# Mutating a helical minibinder against an archaeal transcription elongation factor

A surface that mixes nonpolar side chains, exposed backbone and charged loops poses an awkward chemical problem. A binder has to cover the greasy parts while leaving nearby polar groups with either water or a new partner. The site studied here, on a transcription elongation factor from the TACK group of archaea, was such a surface, and the binder was a helical protein of 86 residues.

Target sequence: MGGRRRRRKVVKRVVRRTPKVFKCPRCDNISVTVIEDEENPEQVVVLCSVCGLKAKFNKVKKYENVHYYNKFVDCYYMGEVSEAGEASEGGEVPE

Starting binder sequence: SLAAEKARLIRESERLLRRVERKARIVGDEEVNLYVRGFRKMIEGSKRFSDKLSVRLLKVILENIEIVEEMANVKLAEIAAHHHHG

Backbone model:
Amino acid sequence: MGGRRRRRKVVKRVVRRTPKVFKCPRCDNISVTVIEDEENPEQVVVLCSVCGLKAKFNKVKKYENVHYYNKFVDCYYMGEVSEAGEASEGGEVPE
Amino acid sequence: SLAAEKARLIRESERLLRRVERKARIVGDEEVNLYVRGFRKMIEGSKRFSDKLSVRLLKVILENIEIVEEMANVKLAEIAAHHHHG
Repeated sequence: MGGRRRRRKVVKRVVRRTPKVFKCPRCDNISVTVIEDEENPEQVVVLCSVCGLKAKFNKVKKYENVHYYNKFVDCYYMGEVSEAGEASEGGEVPE
Repeated sequence: SLAAEKARLIRESERLLRRVERKARIVGDEEVNLYVRGFRKMIEGSKRFSDKLSVRLLKVILENIEIVEEMANVKLAEIAAHHHHG
């Protein structure tokens, strides 16, 4: 009879991950992601892939995606964001 | 090949999201439902504008749908554990 030991261990062990996709302050969809800029790996791009709202930030050591998202939201309310081409629908997207 | 990789990522995301949508209906959790709705819009947009989206973004989308499934699975297990009434 081995193996008994079933003490209720509270192993909340599993750290529950939360998706790193955030609500867009302009279109209200949960569609904002943070990705490394392809041309400048010292920067990240925060982008709503639905409405095209976009900003870039320099990487900061120890920042997680939510920190860049918070900066993105602050910049939106200060009027300091830009557009990816999707919002214009001109047929070409800047990315 | 780039277009093929994007198409593969979109198809995989679609398959996974359908599975997660099914779990979300069972769980009935408002937070999970909000994520699922957002990812559905993102995937439908990706199908129409795939040549404008990077592979890196599509991979991030897929990875985060997997995380939403983990959330749904945890809540589903909590429901199952609560429901053993006999």

All structures and binding outcomes below were model predictions, and experiments might tell a different story.

In the starting complex, the binder's second and third helices lay against the target. They met a basic loop running from Arg16 to Val21, a second loop around Ile30, and a strand bearing Thr33 and Ile35. Each trial made one mutation in the best design so far, called the reference, and was judged against it.

## Trial 1: Leu57→Glu

Put simply, Leu57→Glu was predicted to make the binder hold the target more tightly. Leucine, on helix 3, had only grazed the target's Thr33, Ile35, Leu47 and Ser49, whereas glutamate settled against Ile35 and Leu47. Glutamate has a nonpolar stem beneath its charge, so a better fit on these strand residues may have helped.

Elsewhere, binder Tyr35 gained a contact with target Val21 as binder Asn64 lost one, and binder Arg56 traded a hydrogen bond to the backbone of target Glu36 for contact with Glu38. The mutant became the reference.

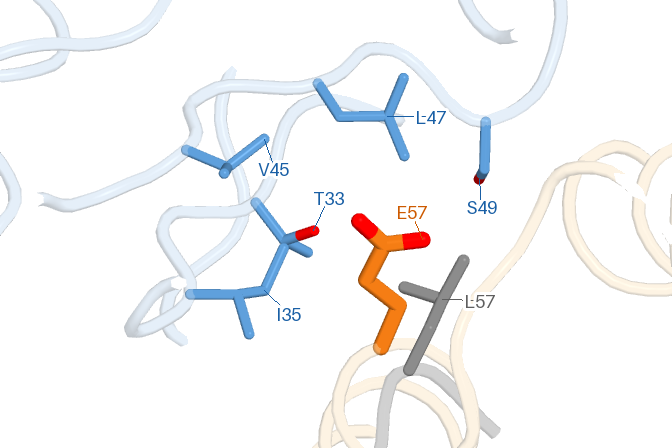
Leu57→Glu, with the old side chain in gray, the new one in orange, and target residues including Ile35 and Leu47 in blue. Here and below, any dashes link polar atoms that lie close in one sampled model; the discussion ignores those that don't recur across predictions.

## Trial 2: Lys75→Leu

For Lys75→Leu, the predicted binding outlook was neutral. This helix 3 lysine had sat near the target's Arg16, putting like charges close together. Leucine removed that pairing but found no lasting contact, while binder Arg56 regained its hydrogen bond to the backbone of target Glu36. Water may already have screened the repulsion, leaving little to gain. The reference kept Lys75.

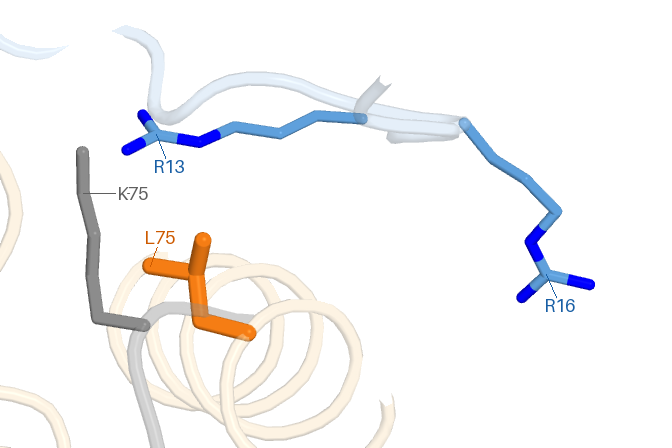
Lys75→Leu with target Arg13 and Arg16.

## Trial 3: Ser50→Val

The short version for Ser50→Val was that the model predicted better binding. Neither serine nor valine at this helix 2 position made a persistent contact with the target, so the contacts did not explain the gain. An effect on the binder's own packing was possible, but only a guess. Val50 was carried forward alongside Glu57.

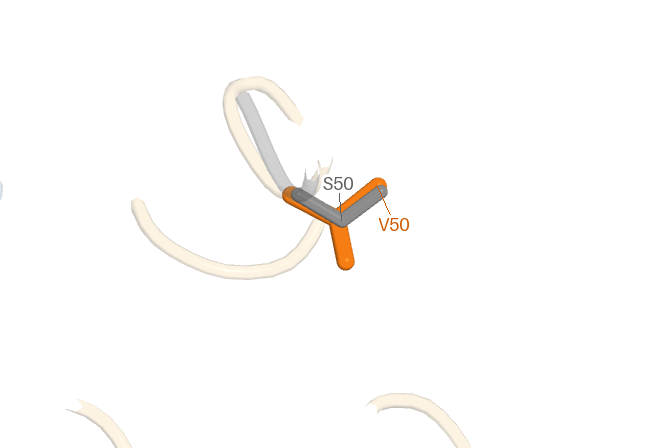
Ser50→Val, with no target residue near enough to be drawn.

## Trial 4: Leu34→Phe

Computed against the reference, Leu34→Phe came out flat for binding. Both side chains rested on the target's Ile30 from helix 2, suggesting that leucine already supplied what nonpolar contact was useful there. Elsewhere, binder Phe39 reached target Pro19, while binder Arg56 lost interactions with target Glu36 and Glu38. Leu34 stayed.

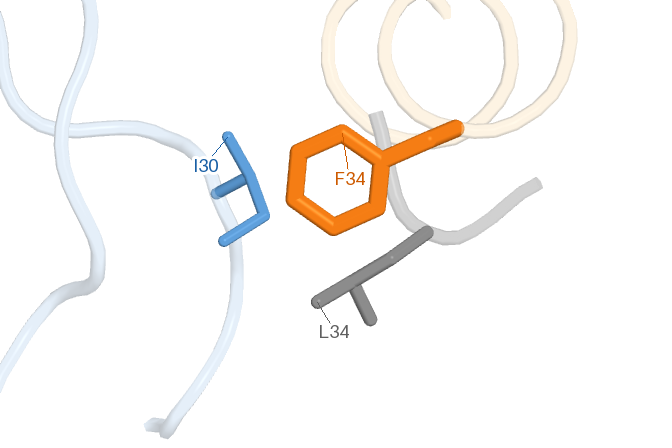
Leu34→Phe beside target Ile30.

## Trial 5: Phe49→Met

Phe49→Met appeared, in the prediction, to improve binding. The phenylalanine on helix 2 had only brushed the target's Ser49 and Val50, but methionine lay against both and reached Gly52 as well. A flexible, unbranched side chain can follow a contour that a rigid ring cannot, which plausibly suited this turn of the target chain.

Binder Glu57 also gained a salt bridge to target Lys54, while binder Arg56 lost one to target Glu36, so the effect may not have been purely local. Met49 joined Val50 and Glu57 in the reference.

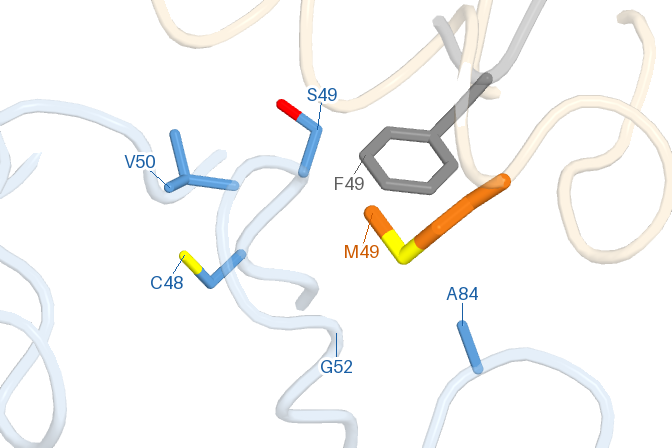
Phe49→Met with target residues including Ser49, Val50 and Gly52.

## Trial 6: Lys52→Ala

Given Lys52→Ala, the model expected unaltered binding. Lysine, at the end of helix 2, had leaned on Ala84 and Gly85 near the target's C-terminus. Alanine kept only the Ala84 contact, and binder Arg56 recovered its salt bridge to target Glu36. The lysine's length and charge therefore seemed dispensable, but with no gain the mutation was not kept.

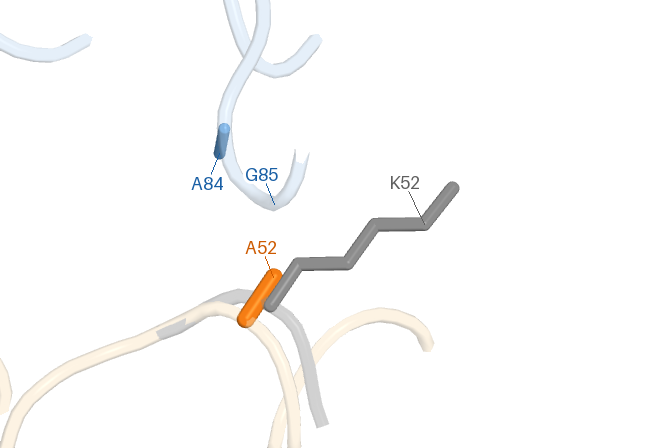
Lys52→Ala with target Ala84 and Gly85.

## Trial 7: Asn64→Val

In plain terms, Asn64→Val made the modelled binder hold the target far less tightly. From the middle of helix 3, asparagine had formed a hydrogen bond to the backbone of target Lys20. Valine made only glancing contact with Pro19, Lys20 and Thr33, and binder Met42 came away from target Val21.

Valine's side chain cannot form hydrogen bonds, so it probably left a backbone group partly shielded from water and without a partner. The reference kept Asn64.

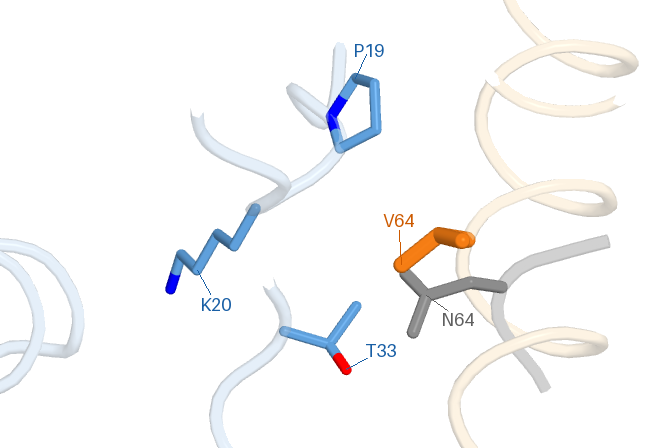
Asn64→Val with target Pro19, Lys20 and Thr33.

## Trial 8: Asn64→Glu

The computed outlook for Asn64→Glu was neutral for binding. Glutamate preserved the hydrogen bond to the backbone of target Lys20, lay against that residue and formed a salt bridge with Arg17. Meanwhile binder Glu70 lost its own bridge to that arginine, so one ion pair replaced another. Set beside valine, this suggested that the backbone hydrogen bond mattered more than which polar residue supplied it. The reference was unchanged.

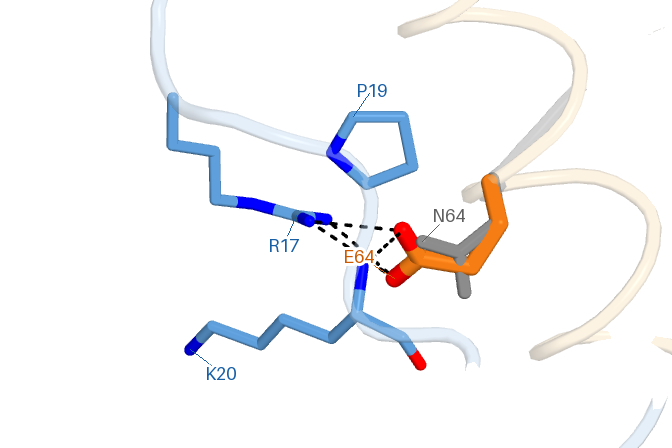
Asn64→Glu, with the old binder laid onto the new pose, beside target Arg17, Pro19 and Lys20.

## Trial 9: Lys75→Gly

In short, Lys75→Gly brought no predicted change in binding. Glycine removed the positive charge near target Arg16 and made no stable contact of its own. Since leucine and glycine, very different residues, gave the same result, position 75 seemed to contribute little to the interface. Lysine was again retained.

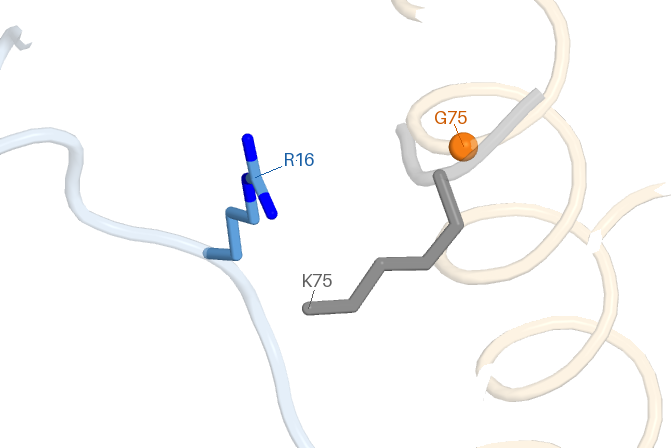
Lys75→Gly with target Arg16.

## Trial 10: Glu70→His

Compared with the reference, Glu70→His left computed binding level. The helix 3 glutamate had formed a salt bridge with target Arg17, which histidine scarcely reached. An exposed ion pair often earns little, because both partners give up favorable contact with water to form it, and that may have applied here. Glu70 remained.

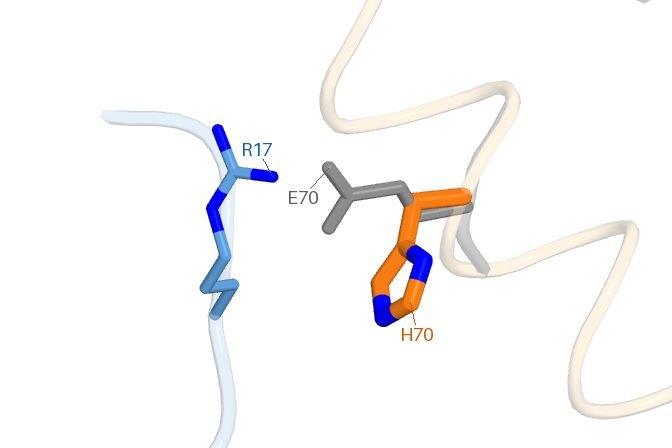
Glu70→His with target Arg17.

## Trial 11: Gly38→Ser

Gly38→Ser appeared to have no effect on modelled binding. Glycine, on helix 2, had made only marginal contact with target Ile30, and serine sat more fully against it. There was evidently room for a small side chain, although a polar hydroxyl probably had little to offer an isoleucine. The mutation was set aside.

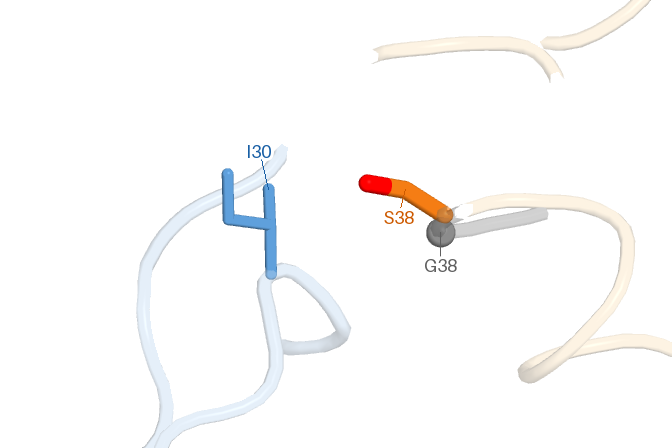
Gly38→Ser beside target Ile30.

## Trial 12: Glu57→Val

With Glu57→Val, the model expected binding to stay as it was. Valine kept the packing against target Ile35 and Leu47 but gave up the salt bridge to Lys54. Binder Met42 and Arg56 picked up contacts with target Ser49 and Glu36, respectively.

Glutamate and valine both sat well on the strand surface that leucine had only skimmed, so fit seemed a better explanation than charge at this position. Glu57 stayed in the reference.

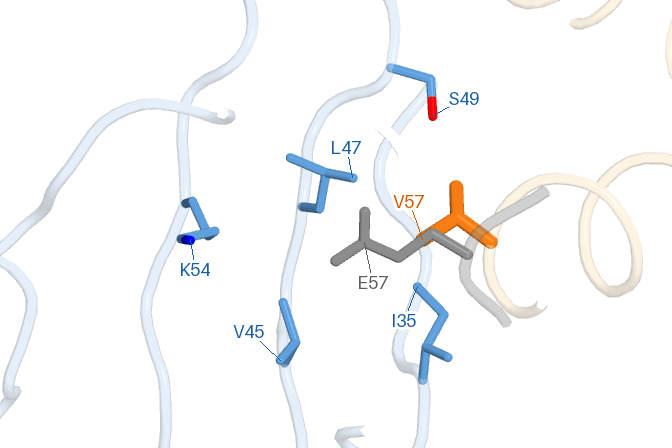
Glu57→Val with target residues including Ile35, Leu47 and Lys54.

## Trial 13: Lys41→Gln

Put simply, Lys41→Gln left the binder's predicted grip much as before. Lysine on helix 2 had donated a hydrogen bond to target Asn29, whereas glutamine only grazed Asn29 and Val50 of the target. Farther off, binder Glu78 gained a salt bridge with target Arg16. The lost bond was perhaps worth little, or was offset by that gain. Lys41 was kept.

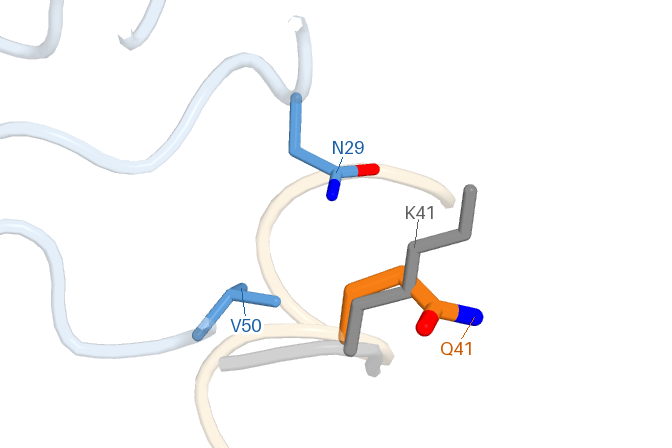
Lys41→Gln with target Asn29 and Val50.

## Trial 14: Arg56→Ile

For Arg56→Ile, the modelled binding outlook was neutral. Arginine, early in helix 3, had rested against target Ile35 and Glu38. Isoleucine did likewise and added a backbone hydrogen bond to Glu38. Despite the acidic residues nearby, a positive charge seemed unnecessary, consistent with the way the arginine's polar contacts had come and gone in earlier trials. The reference retained Arg56.

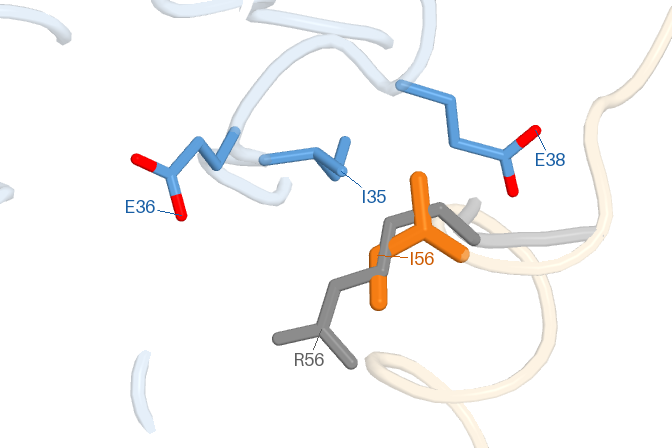
Arg56→Ile with target Ile35, Glu36 and Glu38.

## Trial 15: Asn64→Trp

The short version for Asn64→Trp was worse predicted binding. Tryptophan spread across target Pro19, Lys20 and Val21, but the hydrogen bond to the Lys20 backbone disappeared. Binder Met71 gained contact with target Thr18, and, as with valine, binder Met42 lost contact with target Val21. The ring's broad packing apparently could not replace a well-placed polar bond. Asn64 stayed.

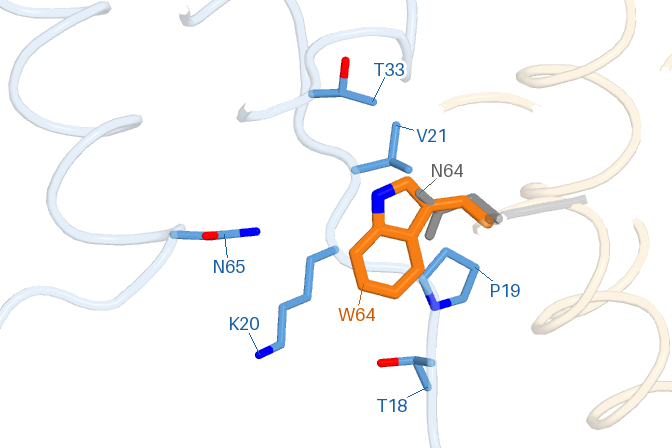
Asn64→Trp with target residues including Pro19, Lys20 and Val21.

## Trial 16: Lys52→Asn

Computed against the reference, Lys52→Asn was flat for binding. Asparagine touched target Ala84 and Gly85 just as lysine had. Together with the alanine result, this suggested that the target's tail asked for no particular size or charge among the residues tried. The mutation was not carried forward.

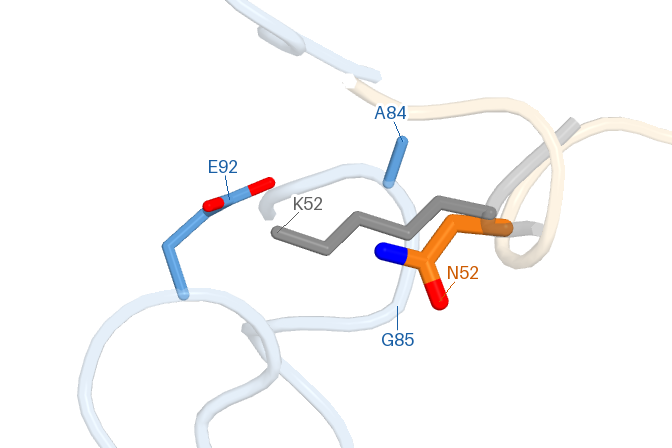
Lys52→Asn with target Ala84, Gly85 and Glu92.

## Trial 17: Ile67→Thr

Ile67→Thr appeared to leave predicted binding unchanged. From helix 3, both residues lay along target Arg17, Thr18 and Pro19. Threonine shares isoleucine's branching at the beta carbon, so it may have preserved the shape that this loop rested on, despite being smaller and more polar. The reference kept Ile67.

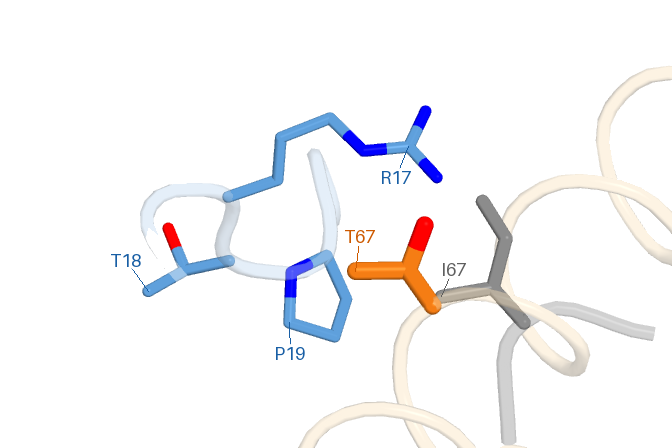
Ile67→Thr with target Arg17, Thr18 and Pro19.

## The design with Phe49→Met, Ser50→Val and Leu57→Glu

The best design in the series carried these three mutations. Its predicted binding was far better than that of the starting binder, and its interface was modelled with confidence.

Final binder sequence: SLAAEKARLIRESERLLRRVERKARIVGDEEVNLYVRGFRKMIEGSKRMVDKLSVRELKVILENIEIVEEMANVKLAEIAAHHHHG

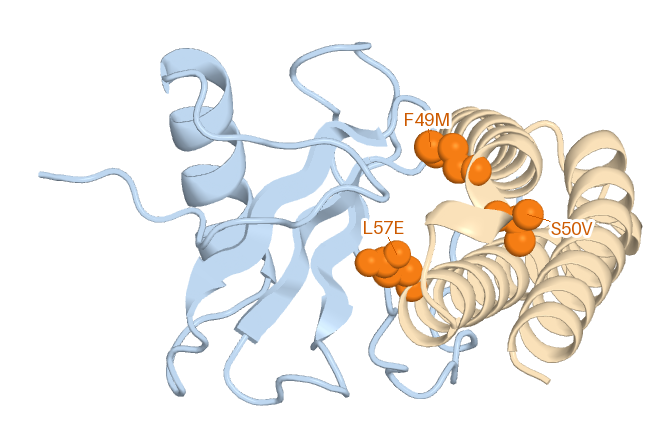
The whole final complex, with the target in pale blue, the binder in pale orange, and side chains that differ from the start as orange spheres.

## What this target wanted from a binder

The predictions favored a polar side chain at binder position 64 that could hydrogen-bond to the backbone of target Lys20, and either asparagine or glutamate served. They also favored flexible methionine over phenylalanine at position 49, against target Ser49, Val50 and Gly52. Position 57 did best with a residue that fitted onto target Ile35 and Leu47, whether glutamate or valine. Valine was preferred to serine at binder position 50, for reasons the contacts did not reveal.

Binder Tyr35, Phe39, Met42, Val68 and Met71 together covered target Pro19 and Val21, while binder Val60 lay on target Thr33 and Ile35. These largely nonpolar contacts looked central, although no trial tested them. Binder positions 34, 38, 41, 52, 56, 67, 70 and 75 tolerated the mutations tried, and adjusting charge or bulk there brought no predicted gain.

Above all, the predictions favored keeping the backbone hydrogen bond from position 64, and avoiding hydrophobic replacements there, whether as small as valine or as large as tryptophan.